# Designing a minibinder for 7-methyl-GTP pyrophosphatase

The target is 7-methyl-GTP pyrophosphatase from Zetaproteobacteria, possibly a single domain of it.

Target sequence: MTLILASTSPYRRALLQRLTIPFEQVAPAFIEAVPGSMEATELVRHNTMGKARAVLADHPDATIIGSDQLALCGEHVLGKPGSIENAAAQLHMLSGQRVTFLTGLCLLTSAGERYETIPYHVYFRHLTANEIHRYISIEQPVDCAGSFKSEGLGISLFEKMEGEDPTALIGLPLIRLSQWLHPLAPA

Starting binder: SKHMTEAIKKAQKLYEMVNFFLQFREFAEKNKDAPEDELEIYRELLEAQAQQIIDATKDLIEFLKQ

Modelled complex:
């Protein structure tokens, strides 16, 4: 089995390495649809499948893993803030709210495809402006969707976390992925 | 082309920045009864977002000239 991760994410690479199956990474030649162009569940599926299909087209004998992730608060898709000021603005909006991460996962071959969206929820405490300022000064979460890192200090901002697979929150749902890969692995 | 693909990515980022500005503006309006010190924070953050949009627009323009 030739296994390819259709992603350049170092976080997804590190997660997939935990399954101890050899794989390659390939950057997908795919332009992702933007938030607002379709409903969020459709968007994450569209981008997940599109990235994997782009890689399958160039590697038709391979098994391709695709993934994409959106963070939602109410009707709003949360992006990476890109700046300290935007991170502060984003955390003010998330105070006291539930954020849902939708992680799309697919496994593609020339013979067939599997797809699933795996949700994971985080519930923010009511945050003061001073707490937000302090958190940002320490963690500088400018490259994190939602302006927090749950595996870092960001956990201190939560009331609780809720979901079946915490690796889905990180970016690659390993519980489902390992189940899909099990029948394909050599004995 | 590769240059046009990068220009599209920059335009998509600008669209996301404007969308986030509108989301935060909506939040600030819903919280217009907050204490004045918090309202000042929201105004300062909105001004910073607007400046970032200006800067990203200038960046896209310069990229297209190449």
């Amino acid at each position: 089995m030739t296994l390819i991760l259709a992603s350049t994410s170092p976080y997804r690479r590190a997660l997939l390495q935990r399954l101890t199956i050899p794989f390659e990474q390939v950057a997908p030649a795919f332009i992702e649809a933007v938030p607002g162009s379709m409903e969020a569940t459709e968007l994450v599926r569209h981008n997940t499948m599109g990235k994997a299909r782009a890689v399958l087209a160039d590697h038709p004998d391979a098994t391709i893993i695709g993934s994409d992730q959106l963070a939602l608060c109410g009707e709003h898709v949360l992006g990476k803030p890109g700046s300290i000021e935007n991170a502060a603005a984003q955390l003010h909006m998330l105070s006291g709210q539930r954020v849902t991460f939708l992680t799309g996962l697919c496994l593609l071959t020339s013979a067939g495809e599997r797809y699933e969206t795996i949700p994971y929820h985080v519930y923010f405490r009511h945050l003061t402006a001073n707490e937000i300022h302090r958190y940002i000064s320490i963690e500088q979460p400018v490259d994190c969707a939602g302006s927090f890192k749950s595996e870092g200090l960001g956990i201190s901002l939560f009331e609780k976390m809720e979901g079946e697979d915490p690796t889905a929150l990180i970016g690659l749902p390993l519980i489902r992925l390992s189940q899909w890969l099990h029948p394909l692995a050599p004995a | 082309s590769k240059h046009m693909t990068e220009a599209i990515k920059k335009a998509q980022k600008l669209y996301e920045m404007v969308n986030f500005f509108l989301q935060f503006r909506e939040f600030a309006e819903k919280n217009k009864d907050a204490p004045e010190d918090e309202l000042e924070i929201y105004r300062e953050l909105l001004e910073a977002q607007a400046q970032q949009i200006i800067d990203a627009t200038k960046d896209l323009i310069e990229f297209l000239k190449q």

Every structure and every effect on binding described here is computed, not measured in an experiment.

1. The first design changes Q to M at binder position 23, on helix 1, where the glutamine rests against the target's H76. Is this a stronger binder, a weaker binder, or no change? Prediction: essentially no change. M23 also lies against H76, and the binder's E16 picks up contact with target P35. The H76 contact seems not to need an amide. The starting design remains the baseline.

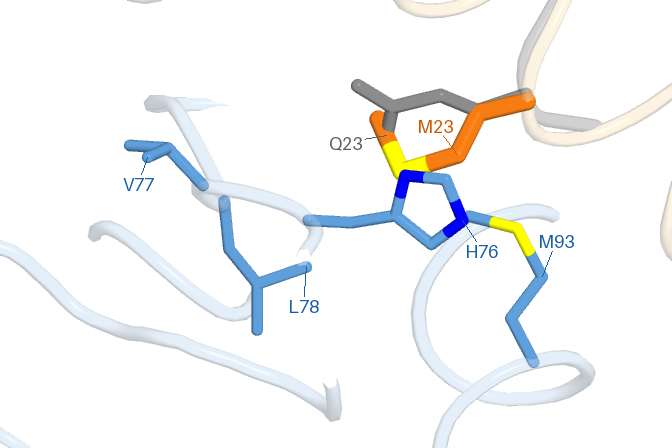
Q to M at position 23, with the old side chain in gray, the new one in orange, and target H76, V77, L78 and M93 in blue. Dashes in these pictures mark polar contacts in a single prediction; only those that persist from model to model count as bonds in the text.

2. Next is Q to F at position 49, on helix 2, where the glutamine only grazes target N86 and A89. Which better describes the variant, stronger than the baseline or weaker? Prediction: much weaker. The ring sits against target E85, N86 and A89, so extra contact is not enough. It may crowd polar groups that prefer water or hydrogen-bond partners.

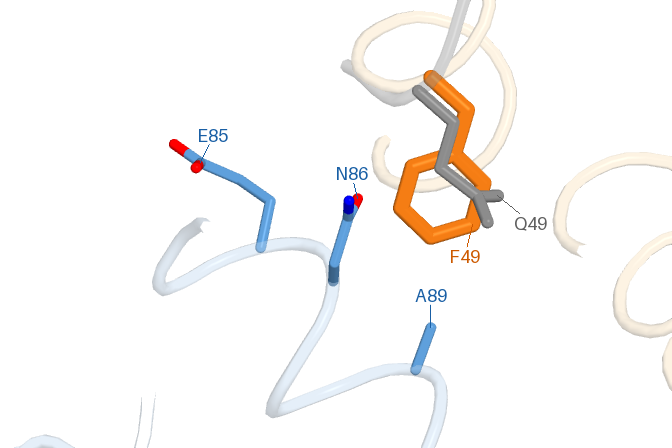
Q to F at position 49, beside target E85, N86 and A89.

3. The binder's F24, on helix 1, lies against target A89 and M93. Would F to Q at position 24 tighten or loosen the grip? Prediction: loosen it greatly. The model no longer places the binder with any confidence. A polar amide is probably a poor substitute for a ring on this greasy patch.

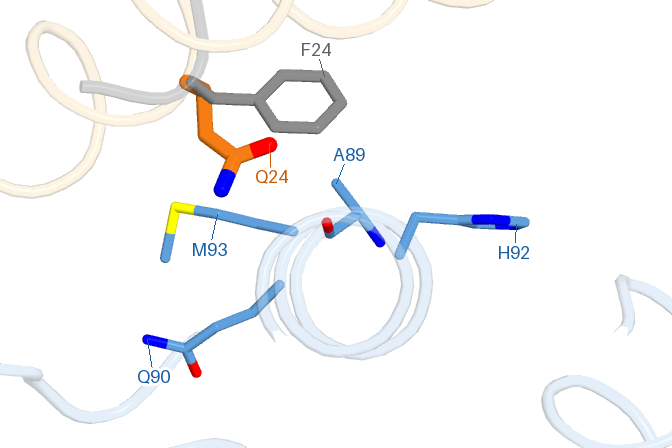
F to Q at position 24, near target A89, Q90, H92 and M93.

4. F to Y at position 24 adds a hydroxyl to the ring touching target A89 and M93. Stronger, weaker, or unchanged? Prediction: far weaker. Y24 keeps both neighbors, and the binder's Y15 and Q23 gain hydrogen bonds to the target backbone. However, its L45 and A48 lose touch with target A88 and E85, respectively. The hydroxyl may fit poorly and nudge helix 2 away.

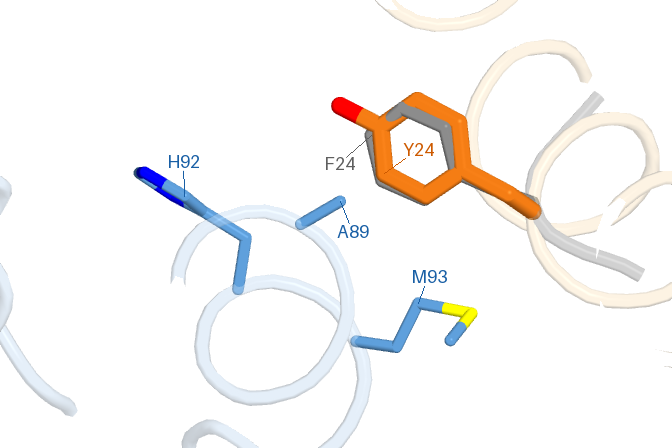
F to Y at position 24, with target A89, H92 and M93.

5. Further along helix 1, F27 covers target H92 and M93. Does F to K at position 27 make a stronger binder than the baseline, or a weaker one? Prediction: a much weaker one. K27 touches M93 and hydrogen-bonds to the backbone of H92, but no longer packs against that histidine. The new bond apparently cannot replace a broad, flat ring.

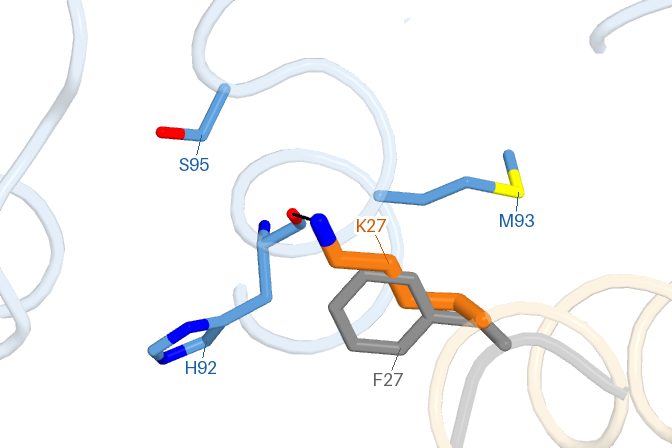
F to K at position 27, near target H92, M93 and S95.

6. The binder's E26, on helix 1, just brushes target H76. Would E to F at position 26 tighten the hold or loosen it? Prediction: neither, likely. F26 finds no lasting contact with the target, which suggests that this position lies outside the working interface. The baseline keeps E26.

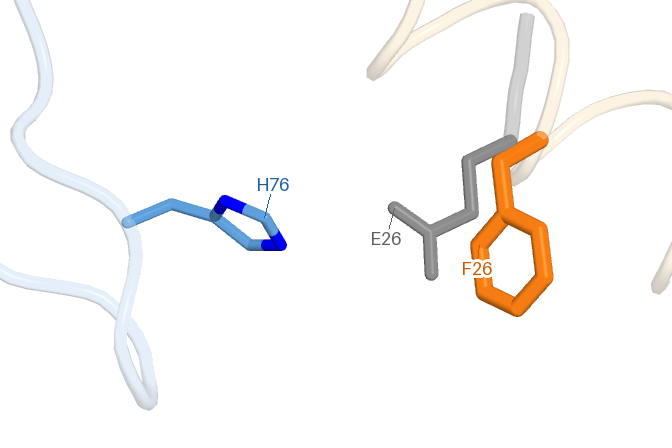
E to F at position 26, with target H76.

7. F to G at position 24 removes the side chain that meets target A89 and M93. Is the result stronger, weaker, or the same? Prediction: far weaker. No reliable bound arrangement emerges. Glycine leaves nothing to cover the nonpolar patch, and its flexibility may also unsettle the helix.

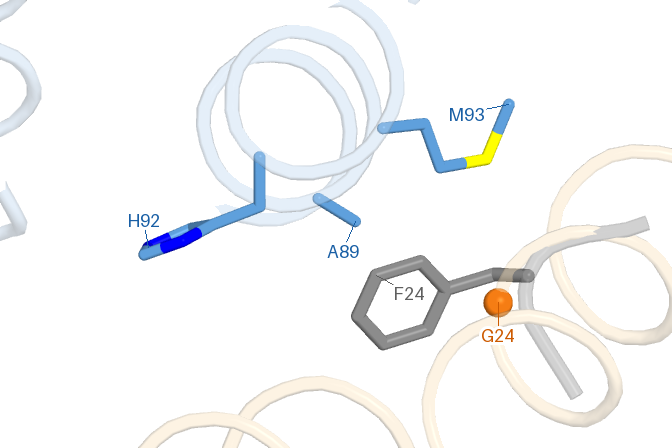
F to G at position 24, beside target A89, H92 and M93.

8. F to W at position 24 puts a larger ring where phenylalanine touches target A89 and M93. Stronger than the baseline, or weaker? Prediction: much weaker. W24 keeps those contacts and reaches target H92, while binder Y15 and E26 gain hydrogen bonds to target P35 and H76. The contacts alone don't explain the loss. Taken together, the variants here suggest a site that needs a nonpolar ring of just phenylalanine's size.

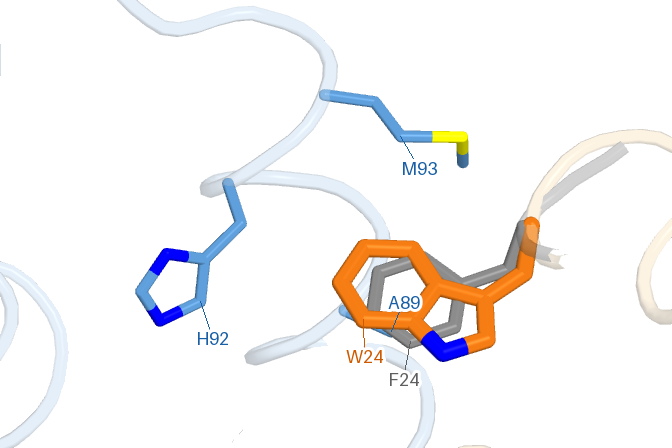
F to W at position 24, with target A89, H92 and M93.

9. F to Y at position 27 adds a hydroxyl to the ring over target H92 and M93. Does the grip tighten or loosen? Prediction: probably neither. Y27 preserves both contacts and hydrogen-bonds to the H92 backbone. New contacts from binder I8, K13 and E16 bring no clear gain either. The ring seems to be what matters, and the baseline retains F27.

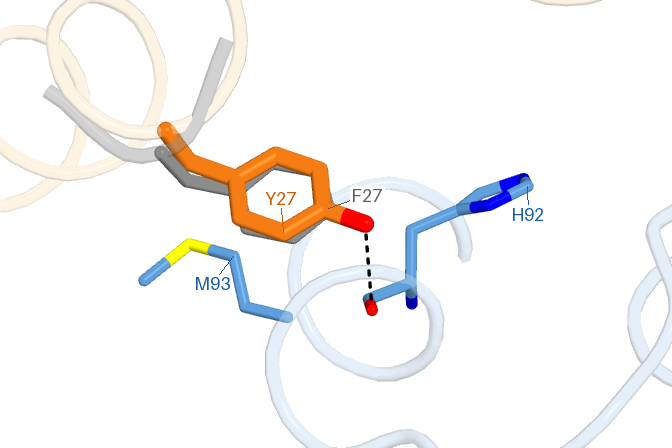
F to Y at position 27, next to target H92 and M93.

10. The binder's F20, on helix 1, touches target N86, A89, Q90 and M93. Where does F to Q at position 20 belong: stronger, weaker, or no change? Prediction: stronger. Q20 trades that packing for hydrogen bonds to target N86 and the backbone of K80. Binder T5 now meets target I31 and binder E16 meets V34 and P35, although L45 loses target A89. An amide probably satisfies polar groups that the ring only covered. This design becomes the baseline.

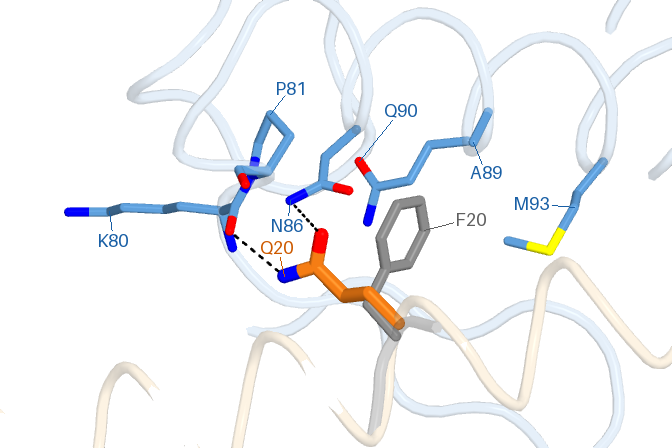
F to Q at position 20, among target K80, P81, N86, A89, Q90 and M93.

11. In this baseline, Q52 on helix 2 hydrogen-bonds to target S83 and E85. Is the variant with Q to D at position 52 a stronger binder or a weaker one? Prediction: a weaker one. D52 keeps the bond to S83 but places a negative charge near E85, so repulsion likely replaces a favorable interaction. The binder's N19 also loses its hydrogen bond to the backbone of target P35.

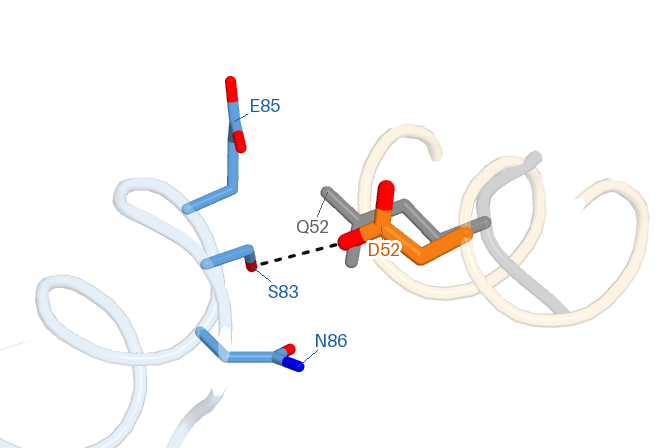
Q to D at position 52, near target S83, E85 and N86.

12. The binder's A48, on helix 2, sits against target E85. Would A to P at position 48 tighten or loosen binding? Prediction: neither, likely. P48 still touches E85. Elsewhere, binder Y15 and L45 gain contacts while T5, E16 and N19 lose some, perhaps evening out. Proline often disrupts helices, yet it seems tolerated here. The baseline keeps alanine.

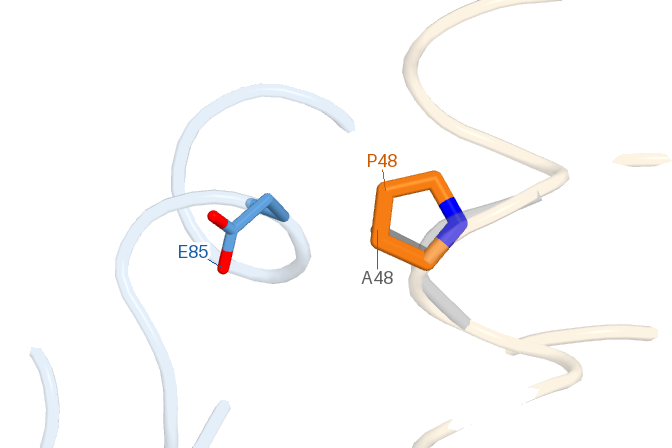
A to P at position 48, beside target E85.

13. Also on helix 2, Y42 leans on target H92. Is Y to H at position 42 stronger, weaker, or no change? Prediction: about the same. H42 makes no persistent contact with the target, so the tyrosine's contact probably contributes little. The change is not carried forward.

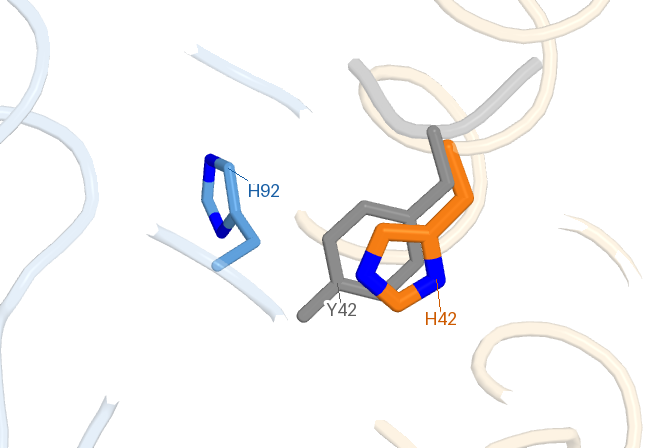
Y to H at position 42, with target H92.

14. F to Q at position 27 swaps the ring over target H92 and M93 for an amide. Is this stronger than the baseline, or weaker? Prediction: far weaker. Q27 touches only M93. Binder Y15 and E26 gain hydrogen bonds, but T5 and E16 lose their hold on target I31, V34 and P35. As with lysine, giving up the aromatic face against H92 is the likely cost.

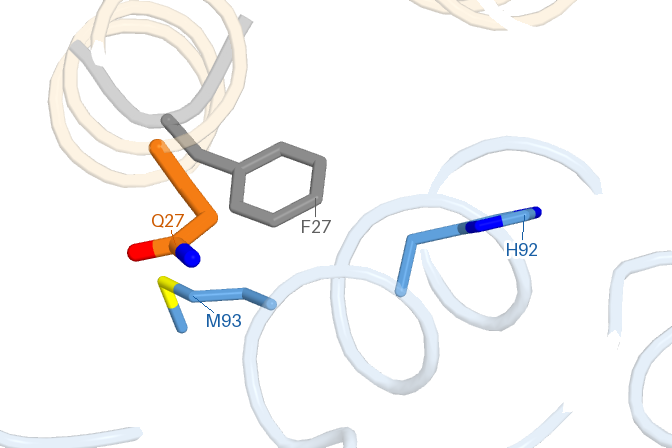
F to Q at position 27, next to target H92 and M93.

15. The binder's N19, on helix 1, hydrogen-bonds to the backbone of target P35. Would N to Y at position 19 tighten or loosen the grip? Prediction: tighten it. Y19 nestles against target P35 and V77, and binder Y15 now bonds to the P35 backbone, though E16 loses target V34. The ring plausibly bridges these nonpolar side chains while its neighbor takes over the hydrogen bond. This becomes the baseline.

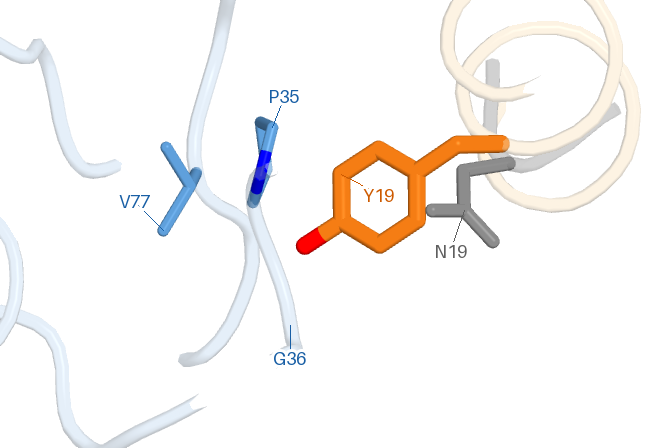
N to Y at position 19, near target P35, G36 and V77.

16. Y to W at position 42 enlarges the ring that rests on target H92. Stronger, weaker, or no change? Prediction: no real change. W42 lies against H92 and hydrogen-bonds to it as well. Since neither losing nor extending this contact matters much, the position looks peripheral. The baseline keeps Y42.

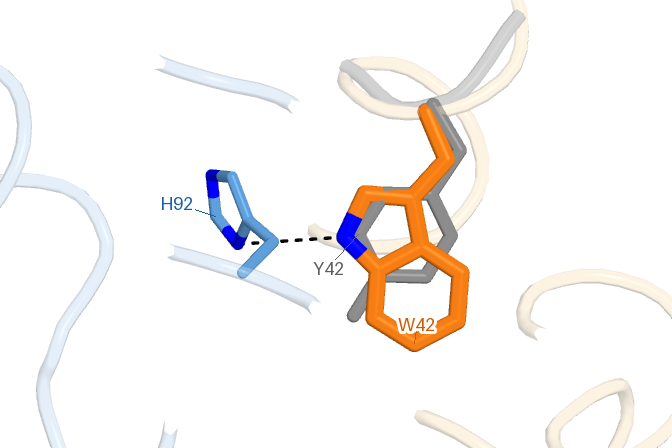
Y to W at position 42, beside target H92.

The best design overall carries F to Q at position 20 and N to Y at position 19. It is predicted to bind far better than the starting design, with a confidently modelled interface.

Final binder: SKHMTEAIKKAQKLYEMVYQFLQFREFAEKNKDAPEDELEIYRELLEAQAQQIIDATKDLIEFLKQ

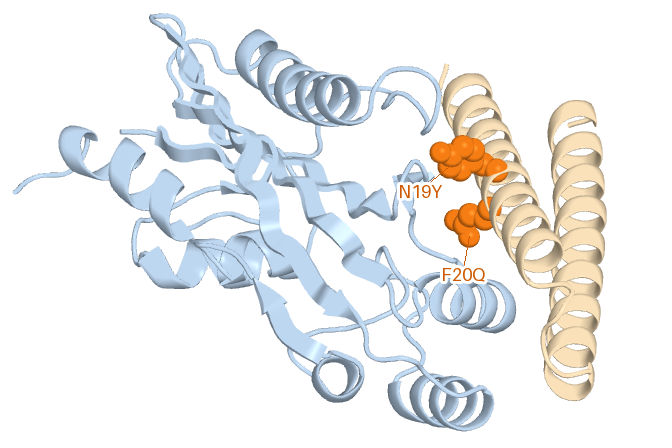
The final complex, with the target in pale blue, the binder in pale orange and the side chains that differ from the start as orange spheres.

For this target, the predictions favor aromatic rings on its nonpolar patches and neutral amides beside its polar groups. On binder helix 1, position 24 needs phenylalanine against target A89 and M93, while position 27 accepts phenylalanine or tyrosine over H92 and M93. Position 19 favors tyrosine against target P35 and V77, and position 20 favors glutamine, which bonds to the K80 backbone. On helix 2, glutamines suit positions 49 and 52, which in the final model bond to target N86 and to S83 and E85, respectively. Binder I8, Q12, Y15 and E16 line the target loop from I31 to P35, and L45 meets E85 and A88, but none of these was varied.

Positions 23, 26, 42 and 48 tolerate the changes tried, with no predicted gain. The predictions argue against replacing F24, even with another aromatic, and against removing the ring at 27, adding a bulky ring at 49 or putting a negative charge at 52, next to the target's E85.